A histidine sits in a loop of our target, just after a proline and a glycine, beside a surface of mixed hydrophobic and charged side chains. The target is a polymerase nucleotidyl transferase domain-containing protein from an unclassified Bacteroidota bacterium.

Here is its sequence: MRIFDLIVILTLESKDKILNQIRTSVLEILPGSEIILFGSRARNDADDSSDYDLLIILNSSLHSAERLKFQALIRKKLAVQNILADIIVQSRSDIELKKNLPGHIVRSALKEGVSV

And here is the starting design, a helical minibinder of 73 residues: MSEMERKLERAFEEAYEDDSPAGRDEIVRLFRSAPESEARELFHFAIEQGQYFQPEARREFAARIRAAYRRKQ

A model of the two together, with the target as the first chain:
């Protein structure tokens, strides 16, 4: 295995590690959720200081206070791992109501996001 | 849920429909008209809902709501 091949493999493993840390951290707090990465990190035009924009989709609805609580818990768990993230938690029913609204961030997240 | 919170919720739904400054202006106007007894609760509601606007609108809207809240204090 050549040195350049090792560098490429280690770089790919580092990106996979961050995405796996995100997936593991989110699923520990919200089991069964779906995770969508959007924004500059999904477009691959972010620098190293850019936040990770995460839309987390739940099968069941949450009250506003519970939603804010989980957003804060996930953000904190990721921050301890040096992953700075903006967290938006939405139910599938919220998504269906909002996915076609031009002024709502969920539309952009679904249009340009990638599954984690 | 109070009548004012219901009015604000409806105003956010309208503002999301067309991504227009007029919809966000109406939300700020409604927040300014809210009773002082409800101001803190409605402030947190407006800040939370404003996070769902598109990025540029989000920052501007949050600033306007914070300024309006300071005037109520």
């Amino acid at each position: 295995m050549r040195i350049f091949d090792l560098i490429v493999i280690l770089t790919l493993e580092s990106k996979d590690k961050i995405l796996n840390q995100i997936r593991t951290s989110v699923l520990e707090i919200l089991p069964g959720s779906e995770i969508i990465l959007f924004g500059s990190r999904a477009r691959n035009d972010a620098d190293d200081s850019s936040d990770y924009d995460l839309l987390i989709i739940l099968n069941s609805s949450l009250h506003s206070a519970e939603r804010l609580k989980f957003q804060a818990l996930i953000r904190k768990k990721l921050a301890v791992q040096n992953i700075l993230a903006d967290i938006i938690v939405q139910s599938r029913s919220d998504i269906e109501l909002k996915k076609n609204l031009p002024g709502h961030i969920v539309r952009s997240a679904l249009k340009e996001g990638v599954s984690v | 849920m109070s009548e004012m919170e219901r009015k604000l919720e409806r105003a956010f739904e309208e503002a999301y429909e067309d991504d227009s400054p007029a919809g966000r202006d109406e939300i700020v106007r409604l927040f300014r008209s809210a009773p002082e007894s409800e101001a803190r609760e409605l402030f947190h509601f407006a800040i939370e809902q404003g996070q769902y606007f598109q990025p540029e609108a989000r920052r501007e809207f949050a600033a306007r709501i914070r300024a309006a809240y300071r005037r109520k204090q």

That histidine is the target's H104. At the outset, binder residues Y16, D19, Y52, Q54 and P55 gather around its stretch of chain, L101 to I105, while the binder's E48 reaches the target helix carrying S64 and L68. Every structure and every change in binding you will meet is computed, and none has been confirmed by measurement. Each step makes substitutions in the binder and is compared with the parent, the best design so far.

## Step 1: Q51L

We begin with Q51L, which ranks far worse. Q51, on the binder's third helix, only grazes the target's Q71 and I105, yet with leucine there the complex cannot be modelled confidently. Such light contacts do not explain the loss.

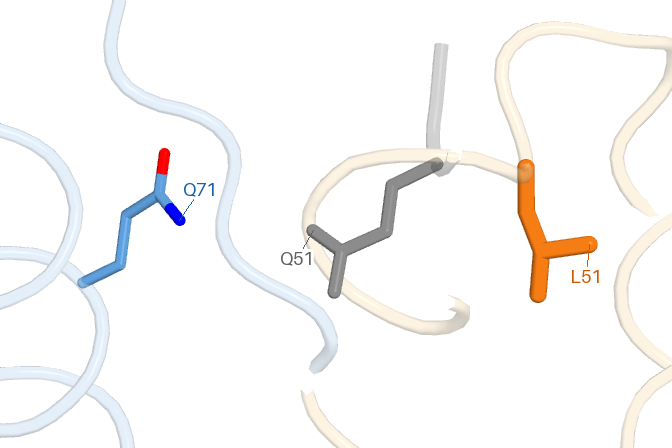
Q51L near the target's Q71, with the old side chain gray, the new one orange and target residues blue. In every panel, a dashed line is a polar contact in that particular model; some don't hold up in repeat predictions, and the text doesn't count them.

## Step 2: Y16E+E17D

Y16E+E17D, in the first helix, gives a large predicted loss. Y16 lies against the target's L101 and H104 and makes a backbone hydrogen bond with G103, while E17 just brushes L101 and P102. The variant has no reliable placement. Trading a packed ring for a charge is a plausible cause, but the substitutions are not separated here.

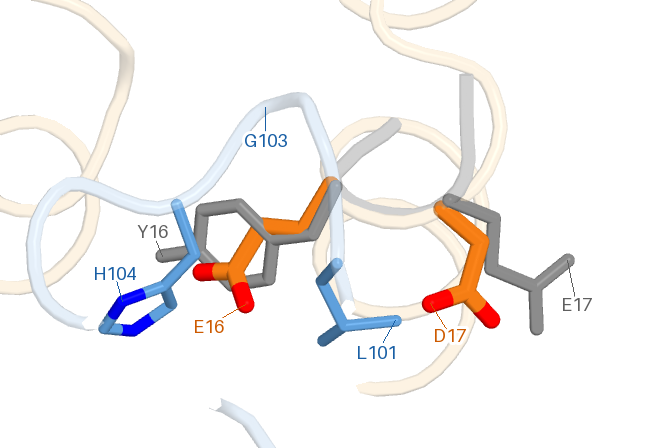
Y16E+E17D laid onto the parent's pose, with the target's L101, G103 and H104.

## Step 3: Q54N

Q54N is predicted to strengthen binding greatly and becomes the parent. In this binder loop, glutamine hydrogen-bonds to the target's S108 and the backbone of P102 and H104, and rests on G103. Asparagine, one methylene shorter, keeps only the bonds to P102 and S108. Nearby, the binder's Q51 settles onto I88 and Y52 loses its bond to Q90. The shorter amide may let the binder seat differently, though the contacts give no clear reason.

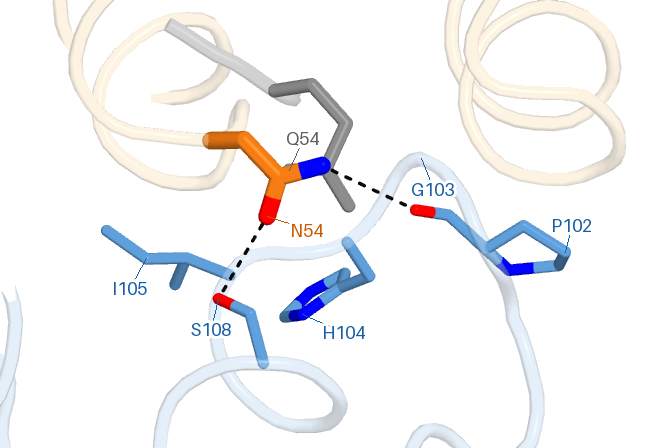
Q54N with the target's P102, G103, H104, I105 and S108.

## Step 4: Q49R

With Q49R, the design ranks about the same, so the parent stays. Neither side chain at this third-helix position holds a steady contact with the target. The binder's E48 loses its hydrogen bond to S64, at no apparent cost.

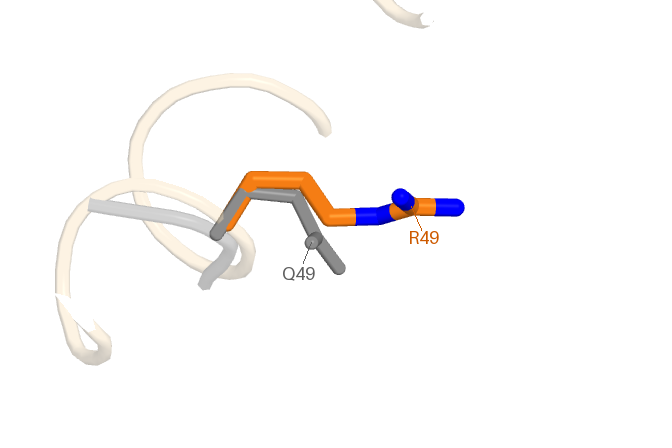
Q49R, with no target residue close enough to be drawn.

## Step 5: E17D

E17D alone ranks worse. Both acids merely skim the target's L101 and P102, but the binder's Y52 loses its packing on I105. The effect may be indirect, perhaps because aspartate suits a helix less well than glutamate.

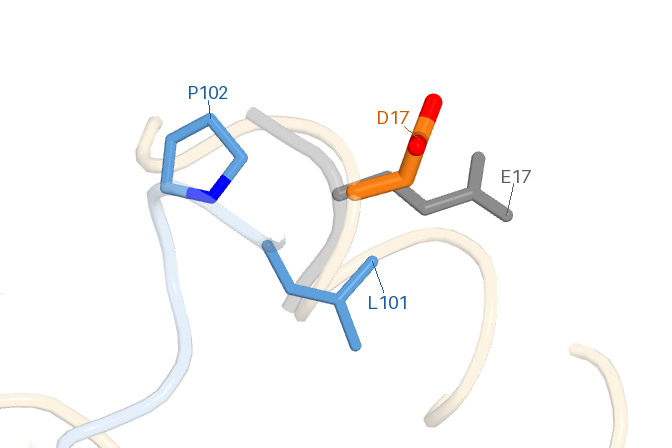
E17D beside the target's L101 and P102.

## Step 6: Y16W+Y52F

Y16W+Y52F is predicted to weaken binding sharply. Tryptophan keeps the contacts of Y16 and adds packing on the target's G103. Phenylalanine, in the third helix, keeps those of Y52 with I88, H104 and I105 and adds Q90. So extra packing does not ensure a better rank, and we cannot say whether the larger ring or the missing hydroxyl matters.

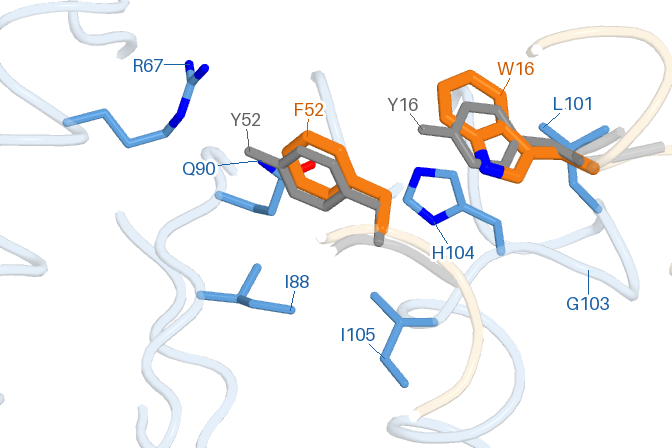
Y16W+Y52F with the target's R67, I88, Q90, L101, G103, H104 and I105.

## Step 7: D19Y

D19Y ranks far below the parent. D19 sits in a binder loop against the target's P102 and G103, and with tyrosine no dependable complex emerges. A bulky ring may not fit so near the target's backbone.

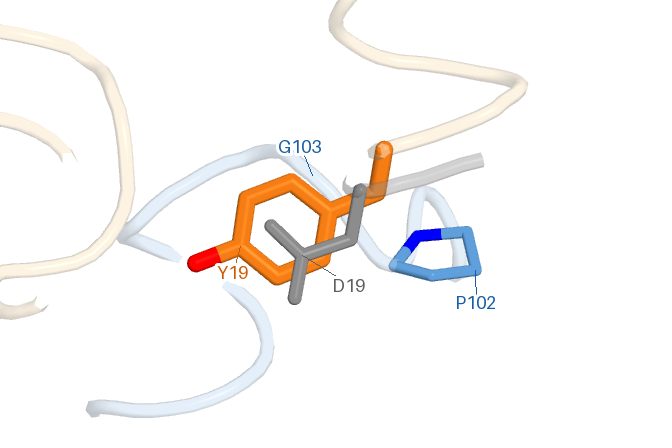
D19Y laid onto the parent's pose, with the target's P102 and G103.

## Step 8: E17R+P55R

E17R+P55R brings no clear predicted change and is not kept. Residue 17 remains at the margin of L101 and P102. P55, in the fourth helix, packs on the target's F38 and I105, whereas arginine gives that up and approaches the like charge of R43. The binder also loses E48's bond to S64, Q51's packing on I88 and R58's on D86. These losses leave the level result unexplained.

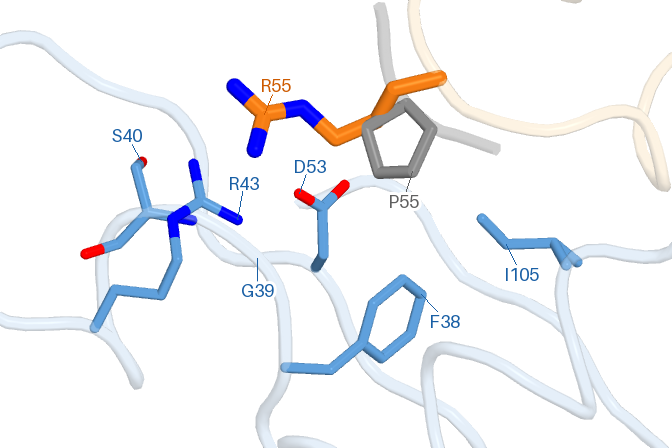
P55R with the target's F38, G39, S40, R43, D53 and I105.

## Step 9: Y52E

Y52E ranks better, and we carry it forward. Tyrosine packs on the target's I88, H104 and I105. Glutamate keeps the first two and the backbone bond with I105, then adds hydrogen bonds to Q90 and H104 and a salt bridge with K98. A carboxylate seems to make better use of these polar neighbours.

Elsewhere, the binder's E9 bonds to S64 in place of E48, which pairs with R75, and F45 meets L68. D19 leaves P102, and Q51 loses a bond to Q71.

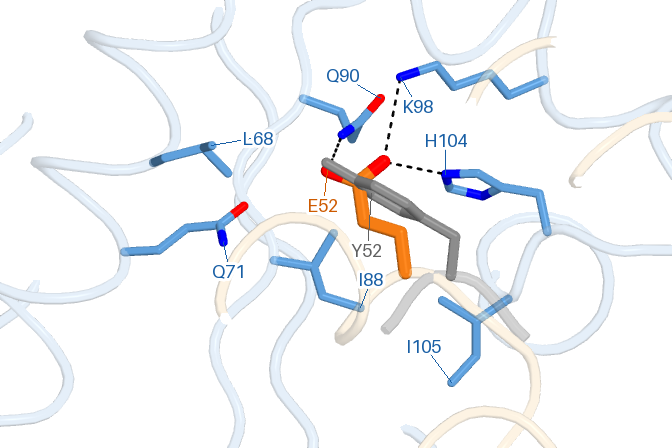
Y52E with the target's L68, Q71, I88, Q90, K98, H104 and I105.

## Step 10: E9D+Q49R

E9D+Q49R is a predicted gain and gives us a new parent. In the first helix, aspartate keeps E9's hydrogen bond to the target's S64. Residue 49 by now lies on L68, and arginine keeps that packing while also bonding to S64, despite the nearby positive charges of R67 and K98.

The binder's E13 takes over the K98 salt bridge from E52, D19 returns to P102, N54 gains a backbone bond with G103, and Y16 leaves L101. Q49R was neutral in an earlier parent, so the gain could reflect E9D, the new setting or both.

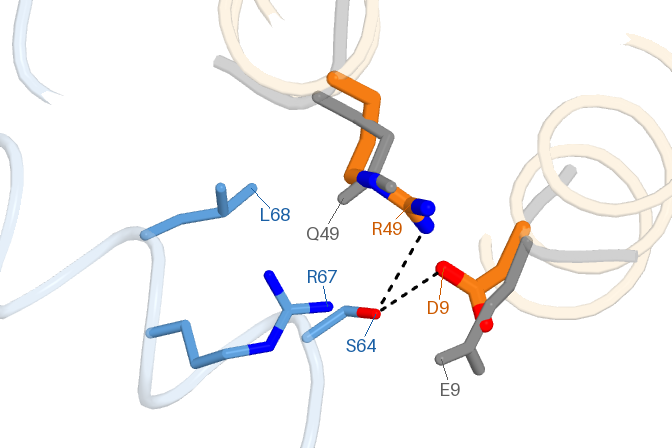
E9D+Q49R with the target's S64, R67 and L68.

## Step 11: E17R+Q51L

For E17R+Q51L, the predicted loss is large. Both original residues are peripheral, E17 by the target's L101 and P102, and Q51 by D86, I88 and I105. Even so, the variant's placement is uncertain. Step 1 makes leucine the likelier cause.

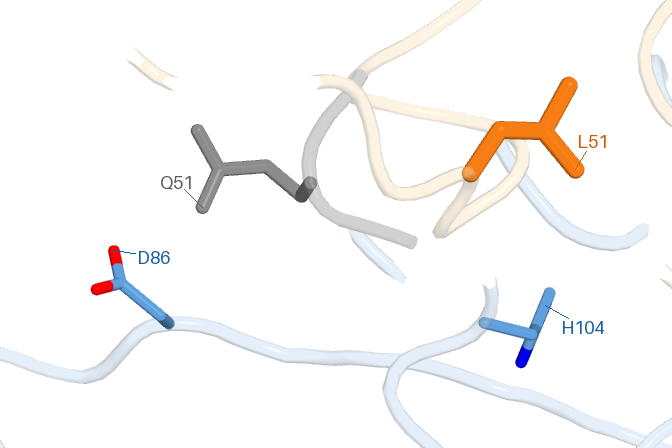
Q51L laid onto the parent's pose, with the target's D86 and H104.

## Step 12: Q51L

Q51L by itself also ranks far worse, again without a trustworthy model of the complex. Leucine is therefore sufficient for a loss like the previous one. Perhaps a polar amide suits the neighbourhood of the target's D86, or supports the binder's own shape.

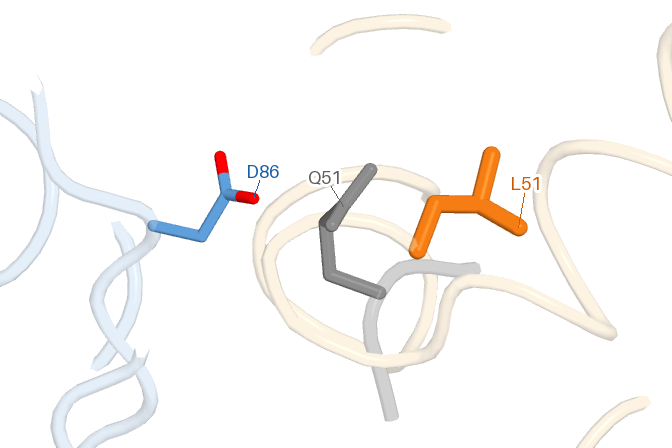
Q51L laid onto the parent's pose, near the target's D86.

## Step 13: Y16Q

Y16Q is predicted to weaken binding considerably. Glutamine keeps the backbone bond with G103 and the packing on H104, and also lies on G103. Farther off, the binder's M1 meets A65, but E13 loses K98, and R49 moves away from both S64 and K98. The tyrosine may help hold the binder in an orientation that supports those distant bonds.

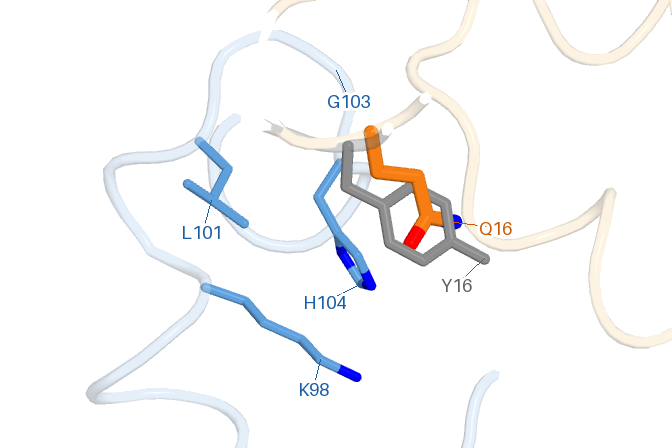
Y16Q with the target's K98, L101, G103 and H104.

## Step 14: D19E+E52W

D19E+E52W ranks far worse. In the parent, D19 rests on the target's P102, and E52 pairs with R67 and hydrogen-bonds to Q90 and H104. The variant cannot be positioned with confidence. Tryptophan cannot reproduce a carboxylate's network, although the longer acid at 19 may contribute too.

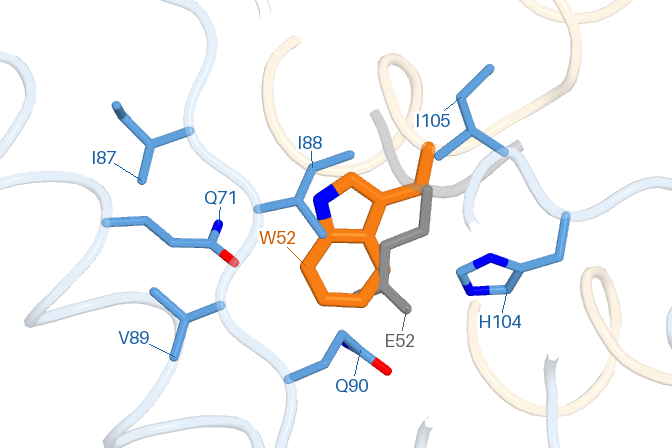
E52W with the target's Q71, I87, I88, V89, Q90, H104 and I105.

## Step 15: Q51L+N54Q

Another large predicted loss comes with Q51L+N54Q. The parent's N54 bonds to the backbone of the target's P102 and G103, with Q51 at the edge of the interface, while the variant yields no convincing arrangement. Leucine alone does as much, so we learn little about residue 54.

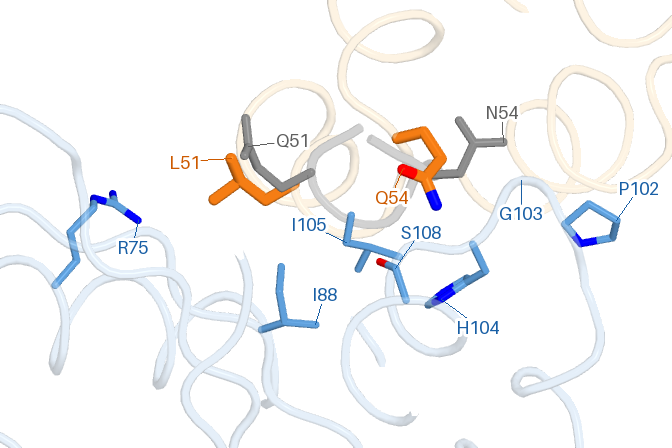
Q51L+N54Q with the target's R75, I88, P102, G103, H104, I105 and S108.

## Step 16: R49Q+E52Y

R49Q+E52Y restores two starting residues and ranks far worse. Glutamine loses arginine's hold on the target's S64 and L68. Tyrosine packs on I88 and H104 and keeps the backbone bond with I105, but gives up the R67 salt bridge and the bonds to Q90 and H104. The binder's D9, E13 and F45 lose their partners too. This fits a preference for glutamate at 52, without isolating it.

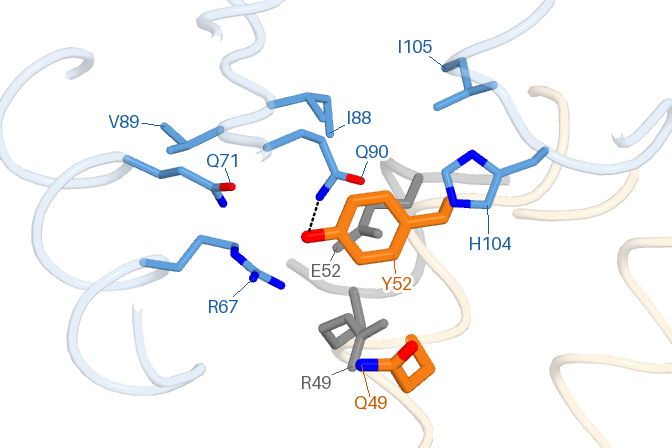
R49Q+E52Y with the target's R67, Q71, I88, V89, Q90, H104 and I105.

## Step 17: N54Q

N54Q alone leaves predicted binding essentially unchanged, and the parent keeps asparagine. Glutamine retains the bond to the target's P102, exchanges the G103 backbone bond for packing, and bonds to H104's backbone and S108. The binder's Y16 also picks up G103. The advantage in step 3 apparently depends on the surrounding design.

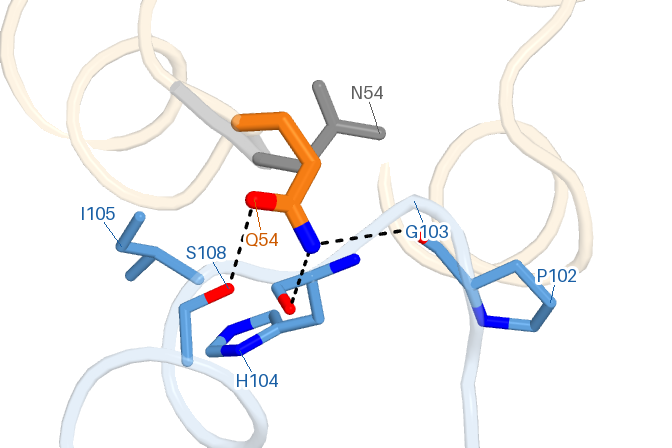
N54Q with the target's P102, G103, H104, I105 and S108.

## Step 18: F53R

F53R is predicted to weaken binding severely. F53, in the binder loop after the third helix, has only glancing contact with the target's G103, H104 and I105, yet arginine leaves the complex poorly defined. The ring may brace that loop from within the binder.

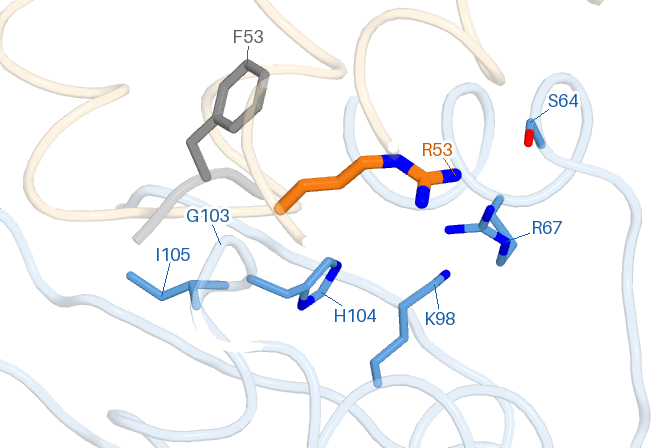
F53R laid onto the parent's pose, with the target's S64, R67, K98, G103, H104 and I105.

## Step 19: F53Y

F53Y adds just a hydroxyl and ranks far worse. Tyrosine packs on the target's H104, while the binder's Y16 loses both H104 and its backbone bond with G103. K98 switches from the binder's E13 to E17 and E52, and M1 meets A65. The enlarged ring may displace Y16, suggesting that this position needs phenylalanine's particular size and nonpolar tip.

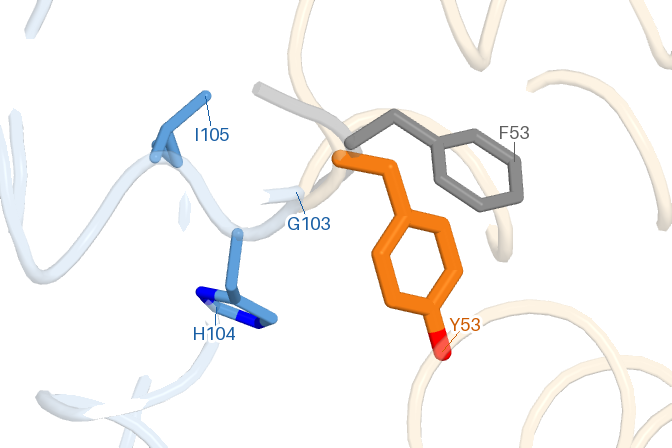
F53Y with the target's G103, H104 and I105.

## What this target wants

The best design overall comes from step 10 and carries E9D+Q49R+Y52E+Q54N. It ranks far better than the start, with a confidently predicted interface.

Its sequence is: MSEMERKLDRAFEEAYEDDSPAGRDEIVRLFRSAPESEARELFHFAIERGQEFNPEARREFAARIRAAYRRKQ

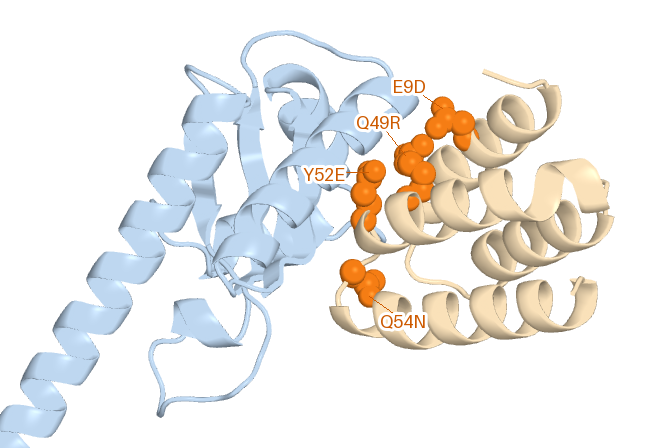
The whole final complex, with the target pale blue, the binder pale orange and the side chains that differ from the start as orange spheres.

The predictions favor a binder that grips the target's P102 to I105 stretch through backbone hydrogen bonds from positions 16, 52 and 54. They favor tyrosine at 16 against H104, glutamate at 52 reaching R67, Q90 and H104, and an amide at 54, where asparagine and glutamine rank alike in the final setting.

Around that core, the favored design places D9 and R49 at the target's S64, and F45, E48 and R49 on L68, with D19 on P102 and P55 on I105. The binder's E13, E48 and R58 form salt bridges with K98, R75 and D53, though these pairings are not tested individually.

The predictions argue against leucine at 51, arginine or tyrosine at 53, glutamine at 16, tyrosine at 19 and, less strongly, aspartate at 17. Above all, they favor keeping Q51 and F53, which hardly meet the target and yet bring large predicted losses with every replacement tried.